# Designing a minibinder against an EthD family reductase

The target is an EthD family reductase from Arthrobacter, possibly one domain of it: MHTLVVLFRQPRDPAAFRRHYRNVHLPLVRNIPGLRELRASEELRSAEEQPPYFALFEADFDDESAMQESLTTAEGQAANADIPRFATGGLTVFTYRN

The starting design is a 94-residue minibinder: SKVPEEQIDIALRLAEIMAEKKKGTKMGELIAKKLKELEELVASGDDSDETQIKILEVMNFLTFNITIPALSDPGILSEEDMADLRELQKYVFN

Backbone model:
Amino acid sequence: MHTLVVLFRQPRDPAAFRRHYRNVHLPLVRNIPGLRELRASEELRSAEEQPPYFALFEADFDDESAMQESLTTAEGQAANADIPRFATGGLTVFTYRN
Amino acid sequence: SKVPEEQIDIALRLAEIMAEKKKGTKMGELIAKKLKELEELVASGDDSDETQIKILEVMNFLTFNITIPALSDPGILSEEDMADLRELQKYVFN
């Protein structure tokens, strides 16, 4: 199992982020062929005064090759192209083997 | 505002490198297609806000899709190219 993680930083307009994320972005991600499981949160909490991240998702694929192939599909391209439409505060991407 | 030329140059170079490294794969084809799109936007010479936004959108797309194999395929990029990718990520994802 290979997992793609995206951590979103504080957006310029949190309410606009949440509306687009819920109603547009996450549905696009759910349509990606080969996606096994999606875990997402809009309520990240931290003991730090200035939490570094606002939201996240984790997307599971069978392996590294399956992940790359899934991201090249029309659905994967659409999800990727959507990111700058709401991720105004920036993001961090990493992957891990699960 | 205008996307810095040095960041565009990094994106173009890394996209070309990764498209070649992934040649014959769907990921390599996708990167090559978007590389061509970025080249056309830059070659237009159009400094309008609309074109700068499109450049950033294509650079965002490229940076994400270069990052995936850079993280997943051990050693596919040199340490020098990985350092350039981190610089590009700071600009594009920040």
């Amino acid at each position: 199992m290979h997992t793609l993680v995206v951590l979103f930083r504080q957006p310029r307009d949190p309410a606009a982020f949440r509306r687009h994320y819920r109603n547009v972005h996450l549905p696009l991600v759910r349509n990606i062929p080969g996606l096994r499981e999606l875990r997402a949160s809009e309520e990240l909490r931290s003991a730090e005064e200035q939490p570094p991240y606002f939201a996240l998702f984790e997307a599971d694929f069978d392996d590294e090759s399956a992940m790359q192939e899934s991201l090249t599909t029309a659905e994967g391209q659409a999800a990727n192209a959507d990111i700058p439409r709401f991720a105004t505060g920036g993001l961090t991407v990493f992957t891990y083997r699960n | 505002s205008k996307v810095p030329e040095e960041q565009i140059d990094i994106a173009l170079r890394l996209a070309e490198i990764m498209a070649e490294k992934k040649k014959g794969t769907k990921m390599g084809e996708l990167i090559a297609k978007k590389l061509k799109e970025l080249e056309e936007l830059v070659a237009s010479g159009d400094d309008s806000d609309e074109t700068q936004i499109k450049i950033l959108e294509v650079m965002n797309f490229l940076t994400f899709n270069i990052t995936i194999p850079a993280l997943s395929d051990p050693g596919i990029l040199s340490e020098e190219d990985m350092a350039d990718l981190r610089e590009l990520q700071k600009y594009v994802f920040n």

The site combines a helical stretch of the target, from Glu64 to Arg85, with strands carrying Leu4, Val6 and Leu91 to Thr95, and with nearby loops. The binder initially meets it mostly through its third helix, while the first two helices reach target Gln68, Glu69, Thr72 and Gln77 and the fourth touches target Leu91. All structures and binding effects here come from computation, not measurement. Each candidate mutates the incumbent, the best binder so far, and is compared with it.

Candidate 1. With Phe61→Tyr/Leu71→Glu, interaction with the target is predicted to be disfavoured. Both sit in helix 3. Tyr61 keeps target Gln77 and Asn80 but loses Ala81, and Glu71 only grazes target Phe94, against which the leucine rested. A charge may suit that aromatic surface poorly. The starting design remains the incumbent.

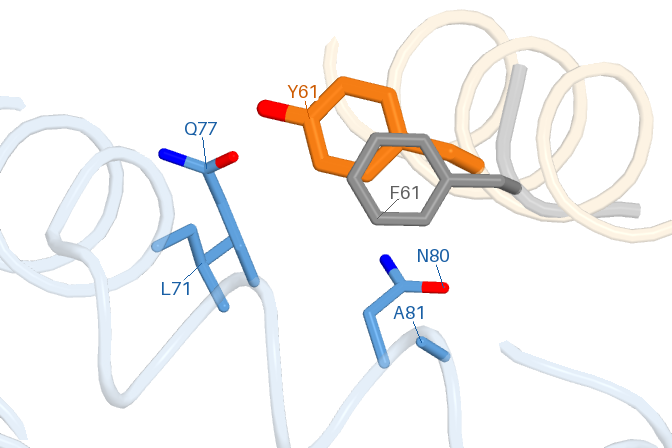
Phe61→Tyr near target Gln77, Asn80 and Ala81, with the old side chain gray, the new one orange and target residues blue. Dashes in these pictures mark polar contacts in a single prediction; a bond that most other predictions lack is treated as absent in the text.

Candidate 2. The Phe64→Ser/Leu71→Phe mutations severely compromise predicted affinity and are dropped. Phe64, in helix 3, lay against target Asn80, Ile83 and Val93, a largely hydrophobic patch that serine is probably too small to cover. The mutant cannot be placed reliably, so its contacts are unknown.

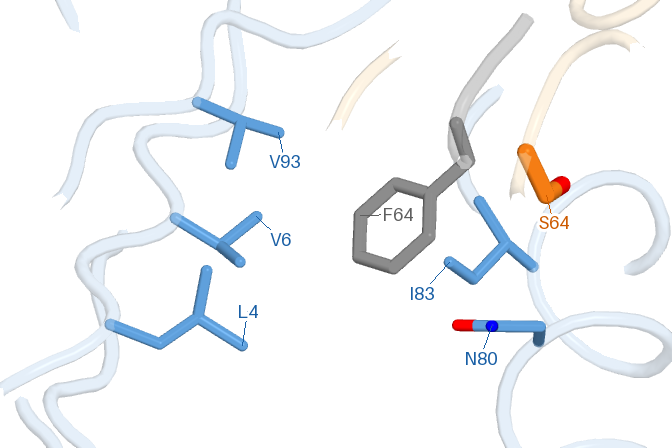
Phe64→Ser near target Asn80, Ile83 and Val93.

Candidate 3. Leu71→Arg/Asp73→Asn leaves the binder's modelled hold much looser and is discarded. Again no dependable complex emerges. Asp73, in a loop, only brushed target Gln68, so suspicion falls on replacing the leucine beside target Phe94 with a charged residue.

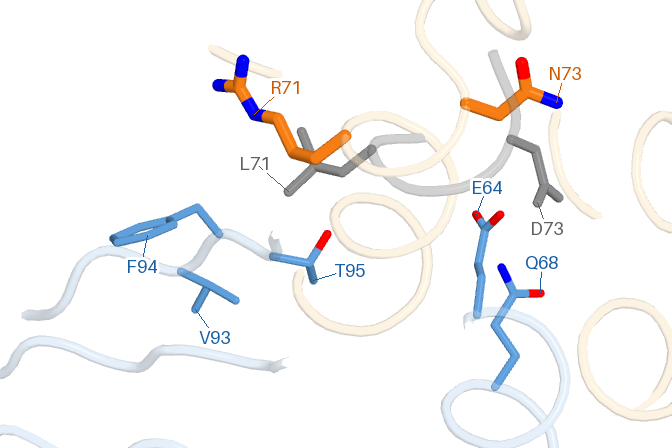
Leu71→Arg/Asp73→Asn near target Gln68, Val93 and Phe94.

Candidate 4. Leu30→Thr/Phe61→Trp/Phe93→Tyr is predicted to weaken binding greatly and is not kept. Leu30, in helix 2, touched target Thr72 and Gln77, while Phe93, in helix 4, made a backbone hydrogen bond with target Leu91. The binder shifts, and none of the new residues keeps a stable contact, which obscures the cause.

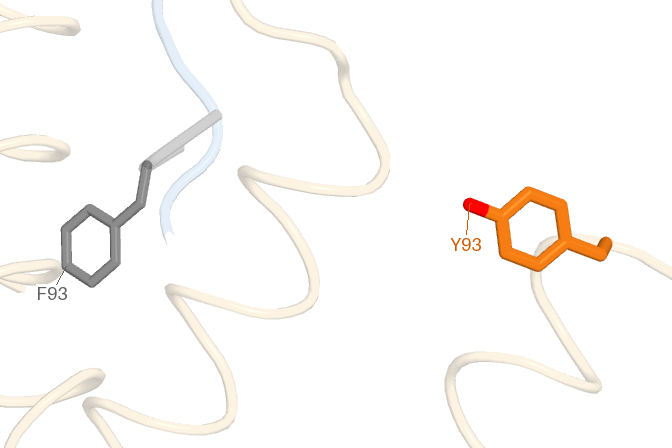
Phe93→Tyr with the old binder overlaid on the new pose, where no target residue is near enough to draw.

Candidate 5. The computed binding verdict on Asn60→His/Phe61→Gln is an improvement. In helix 3, Asn60 touched only target Pro84; histidine adds Ile83 and hydrogen bonds to Asn80, backbone included. Gln61 retains just target Ala81. A ring that both packs and hydrogen bonds plausibly suits this mixed surface, although the mutations are not tested separately. This becomes the incumbent.

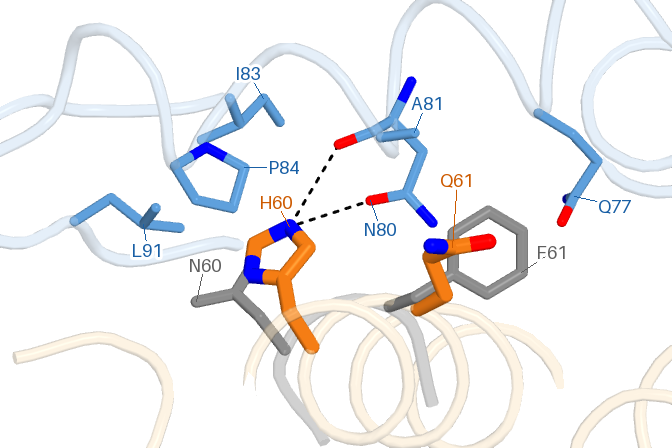
Asn60→His/Phe61→Gln near target Asn80, Ala81, Ile83 and Pro84.

Candidate 6. For Ile68→Leu/Ser72→His/Asn94→Gly, the predicted call is reduced binding. In helix 3, Leu68 keeps target Leu71 but loses Gln68, and His72 trades a hydrogen bond to target Gln68 for one to Glu64. Terminal Gly94 gives up asparagine's bond to target Arg9, and binder Leu71 leaves target Phe94. The incumbent stays.

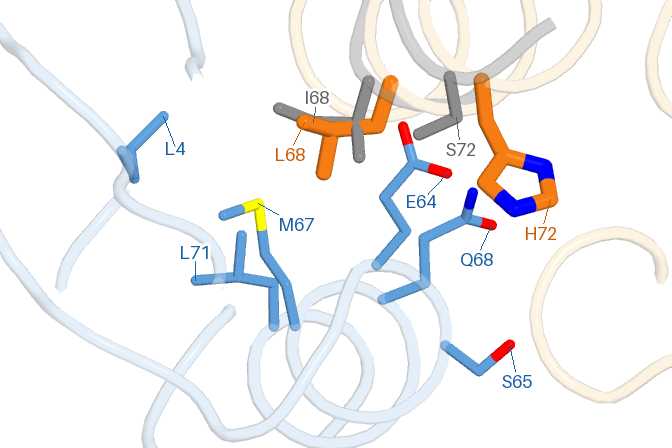
Ser72→His/Ile68→Leu near target Glu64, Gln68 and Leu71.

Candidate 7. With Glu57→Phe/Pro69→Val/Ser72→Ala, the modelled interaction is favoured. All lie in helix 3. Glu57 had no lasting partner, whereas phenylalanine lies against target Pro84 and Arg85, both good surfaces for an aromatic ring. Val69 hardly meets the target but may regularize the helix, and Ala72 still touches target Glu64. All three carry forward.

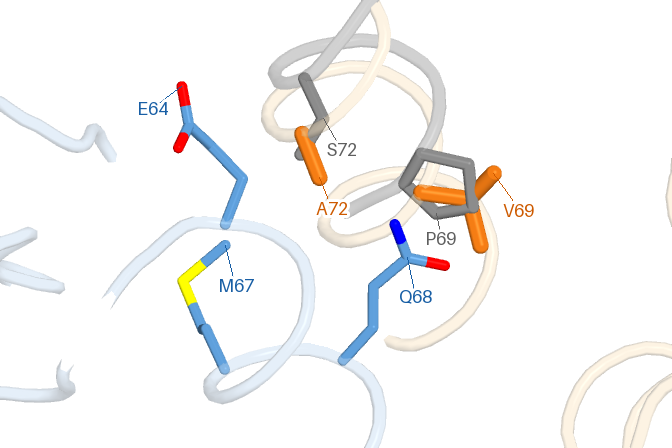
Ser72→Ala/Pro69→Val near target Glu64, Met67 and Gln68.

Candidate 8. The Lys22→Arg/Phe57→Gln/Asn65→Asp mutations compromise predicted affinity and are set aside. Arg22, in helix 1, preserves the hydrogen bond to target Gln68. However, Gln57 loses target Pro84 and Arg85, and Asp65, in helix 3, bonds to target Asn80 but no longer Gln77. This fits a useful role for the ring at 57.

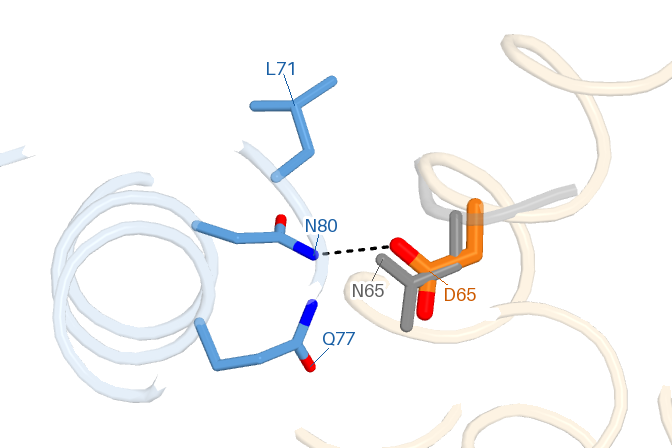
Asn65→Asp near target Gln77 and Asn80.

Candidate 9. Phe93→Asp/Asn94→Asp makes the computed hold far looser and is rejected. Asp93 forms a salt bridge with target Arg9 but surrenders both packing and backbone pairing with target Leu91, while Asp94 loses the asparagine's bond to Arg9. An ion pair apparently cannot replace this attachment to the strand.

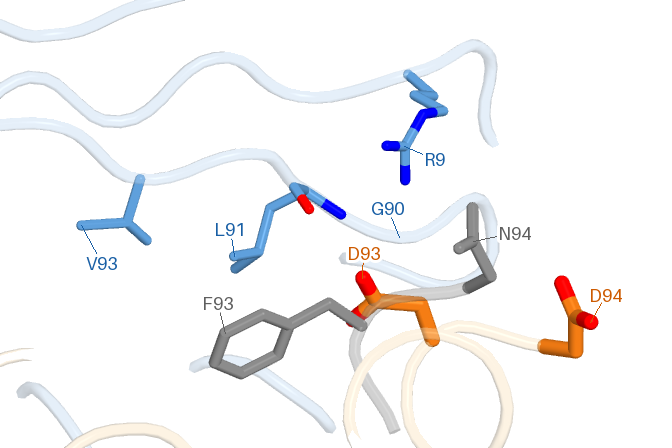
Phe93→Asp/Asn94→Asp near target Arg9, Gly90 and Leu91.

Candidate 10. Phe64→Leu/Leu71→Lys is predicted to weaken binding sharply, so the incumbent stands. Leu64 keeps target Asn80 and Val93 but no longer reaches target Leu71 or Ile83. Lys71 loses target Phe94 and scarcely touches Thr95. Both changes thin the hydrophobic contact, and either could be responsible.

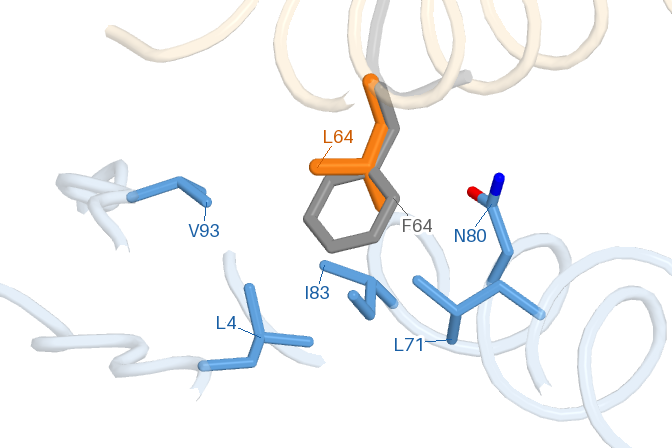
Phe64→Leu near target Leu71, Asn80, Ile83 and Val93.

Candidate 11. The modelled verdict on Gln61→Lys/Phe64→His is much worse binding, and neither is kept. Lys61 loses a backbone hydrogen bond to target Asn80 and only skims Ala81. His64 retains target Asn80 but none of phenylalanine's hydrophobic partners, suggesting that a smaller, polar ring is a poor substitute.

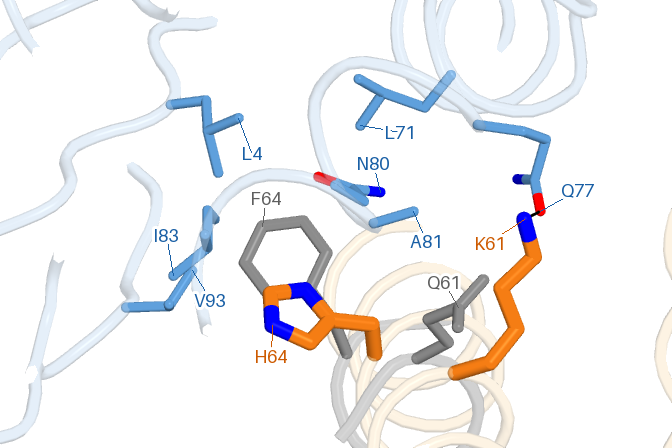
Phe64→His/Gln61→Lys near target Asn80, Ala81, Ile83 and Val93.

Candidate 12. For Lys26→Val/Phe93→Tyr, the prediction is greatly reduced binding, and the incumbent stays. Val26, in helix 2, still touches target Thr72. Tyr93 keeps target Leu91 and adds Val93, but loses a backbone hydrogen bond to target Arg9. These modest changes do not explain so large a drop.

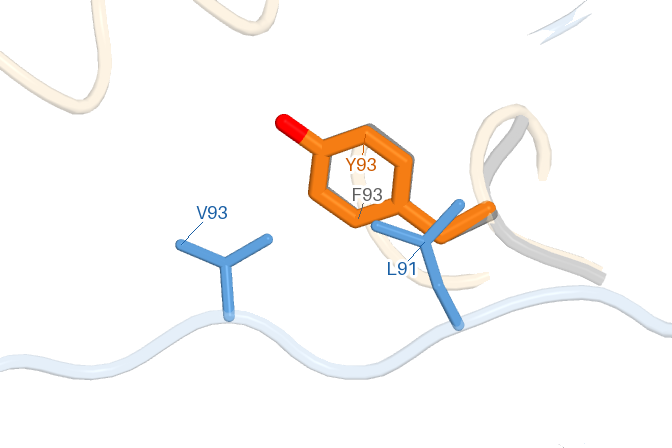
Phe93→Tyr near target Leu91 and Val93.

Candidate 13. With Leu30→Phe/Phe93→Tyr, interaction is expected to be strongly disfavoured, and the pair is dropped. Phe30 keeps target Gln77 but loses Thr72, and Tyr93 again lacks the bond to target Arg9. Tyr93 recurs in large predicted losses, so its hydroxyl is suspect, though it never appears alone.

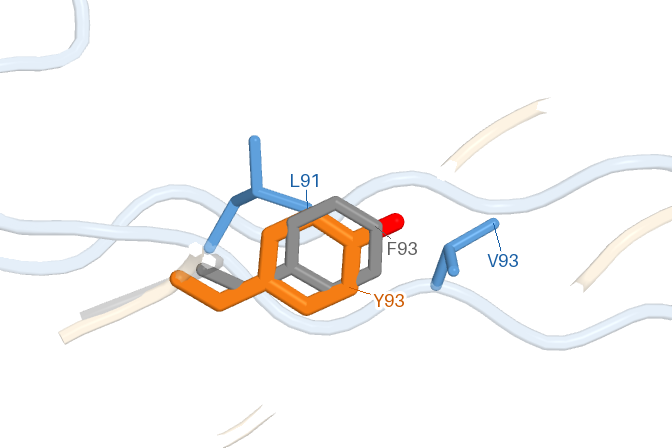
Phe93→Tyr beside target Leu91 and Val93.

Candidate 14. The Asn65→Tyr/Asn94→Ser mutations boost predicted affinity. Tyr65 gives up the hydrogen bond to target Gln77 but both bonds to and packs against Asn80, a dual role suited to a ring with a hydroxyl. Ser94 loses the bond to target Arg9, and binder Phe64 exchanges target Leu71 for Leu4. This is the new incumbent.

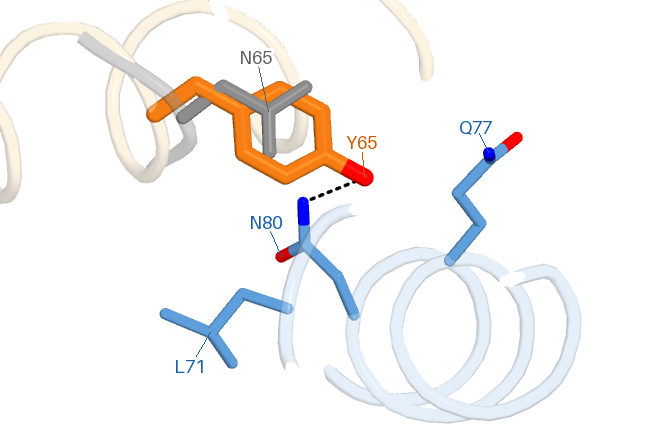
Asn65→Tyr near target Leu71, Gln77 and Asn80.

Candidate 15. Gln61→Leu/Ile68→Tyr leaves the modelled hold looser and is not adopted. Tyr68 gains target Leu4 and a hydrogen bond to Asn80, but Leu61 loses its backbone bond to that asparagine. Binder Phe57 and His60 also release target Arg85 and Ile83, respectively, so the larger ring may be displacing the helix.

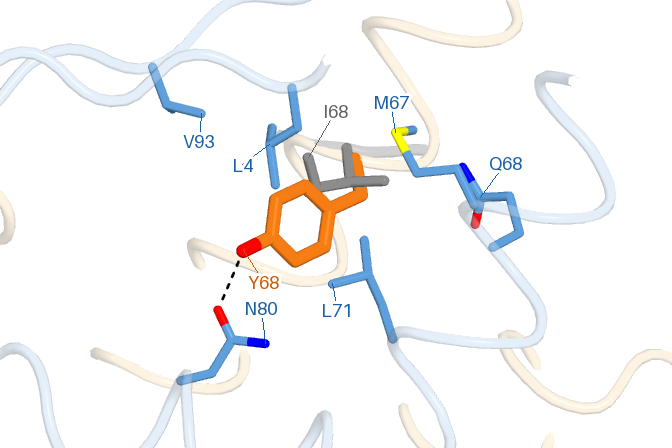
Ile68→Tyr near target Leu4, Gln68, Leu71 and Asn80.

Candidate 16. Gln61→Trp/Ser94→Thr is predicted to weaken binding and is discarded. Trp61 keeps the backbone bond to target Asn80 but stops packing against it, and binder Tyr65 loses its own bond there. Thr94, like serine, makes only glancing contact. Bulk at 61 may disturb the arrangement around Asn80.

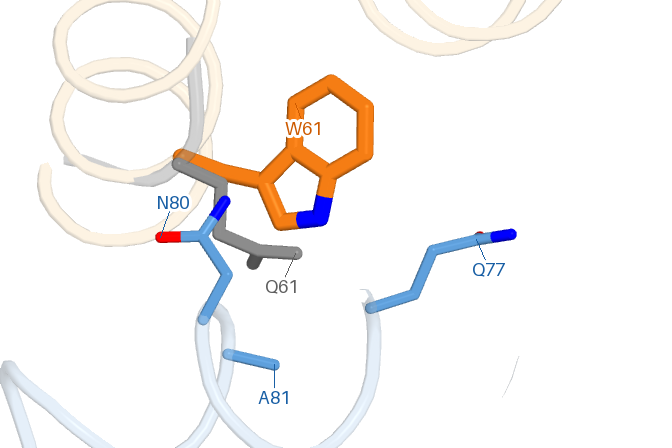
Gln61→Trp near target Gln77, Asn80 and Ala81.

Candidate 17. The computed verdict on Tyr65→Ile/Ile68→Leu is roughly steady binding, so the incumbent remains. Ile65 cannot make tyrosine's hydrogen bond to target Asn80, but Leu68 exchanges target Gln68 for Leu4, and binder Phe64 gains target Val6 and Ile83. Added hydrophobic packing may offset the loss.

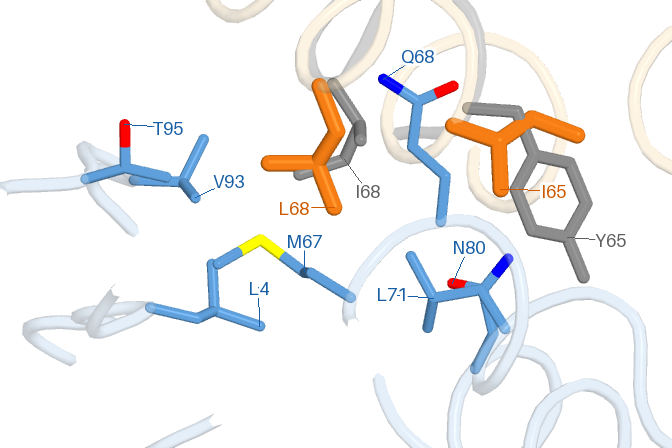
Ile68→Leu/Tyr65→Ile near target Leu4, Leu71 and Asn80.

Candidate 18. For Lys26→Arg/His60→Asn, the predicted call is reduced binding, and neither is retained. Arg26 keeps target Thr72 but loses lysine's salt bridge with Glu69, despite the same charge. Asn60 keeps target Pro84 but loses Ile83, consistent with histidine fitting better.

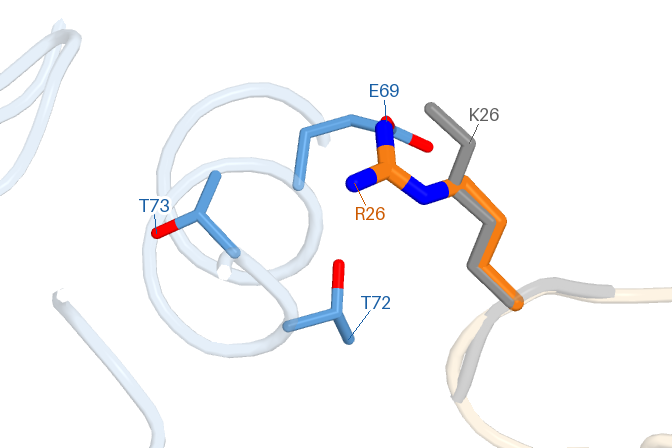
Lys26→Arg near target Glu69, Thr72 and Thr73.

The best design overall is candidate 14, with a confidently modelled interface and far better predicted binding than the start. It carries Glu57→Phe/Asn60→His/Phe61→Gln/Asn65→Tyr/Pro69→Val/Ser72→Ala/Asn94→Ser.

Its sequence is: SKVPEEQIDIALRLAEIMAEKKKGTKMGELIAKKLKELEELVASGDDSDETQIKILFVMHQLTFYITIVALADPGILSEEDMADLRELQKYVFS

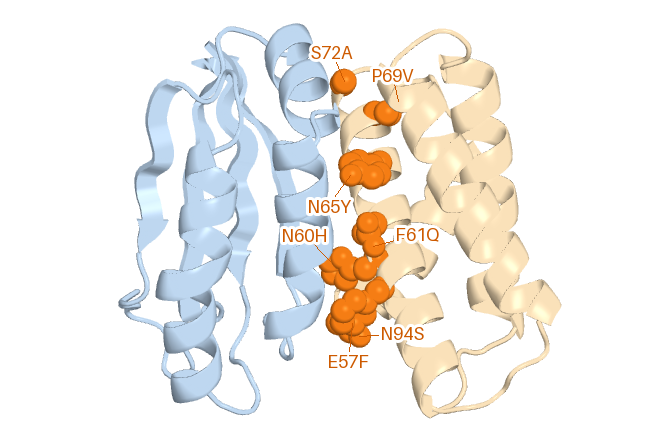
The final complex, with the target pale blue, the binder pale orange and side chains that differ from the start as orange spheres.

Because mutations always came in groups, the preference at each position is an inference. The predictions favour keeping three hydrophobic binder residues: Phe64 against target Leu4, Asn80 and Val93, Leu71 against target Phe94, and Phe93 against target Leu91, with its backbone bonds to Leu91 and Arg9.

Along helix 3, they favour rings at 57 and 60 over target Ile83, Pro84 and Arg85, glutamine at 61 and tyrosine at 65 around target Asn80, an aliphatic residue at 68 against target Leu71, and a small one at 72 by target Glu64. Isoleucine at 65 is tolerated alongside leucine at 68. In helix 2, they favour Lys26 opposite target Glu69, with Met27 and Leu30 on target Thr72.

The changes to avoid, on these predictions, are shrinking Phe64 or making it polar, putting a charge or a ring at 71, placing tyrosine or aspartate at 93, and crowding 61 with tryptophan.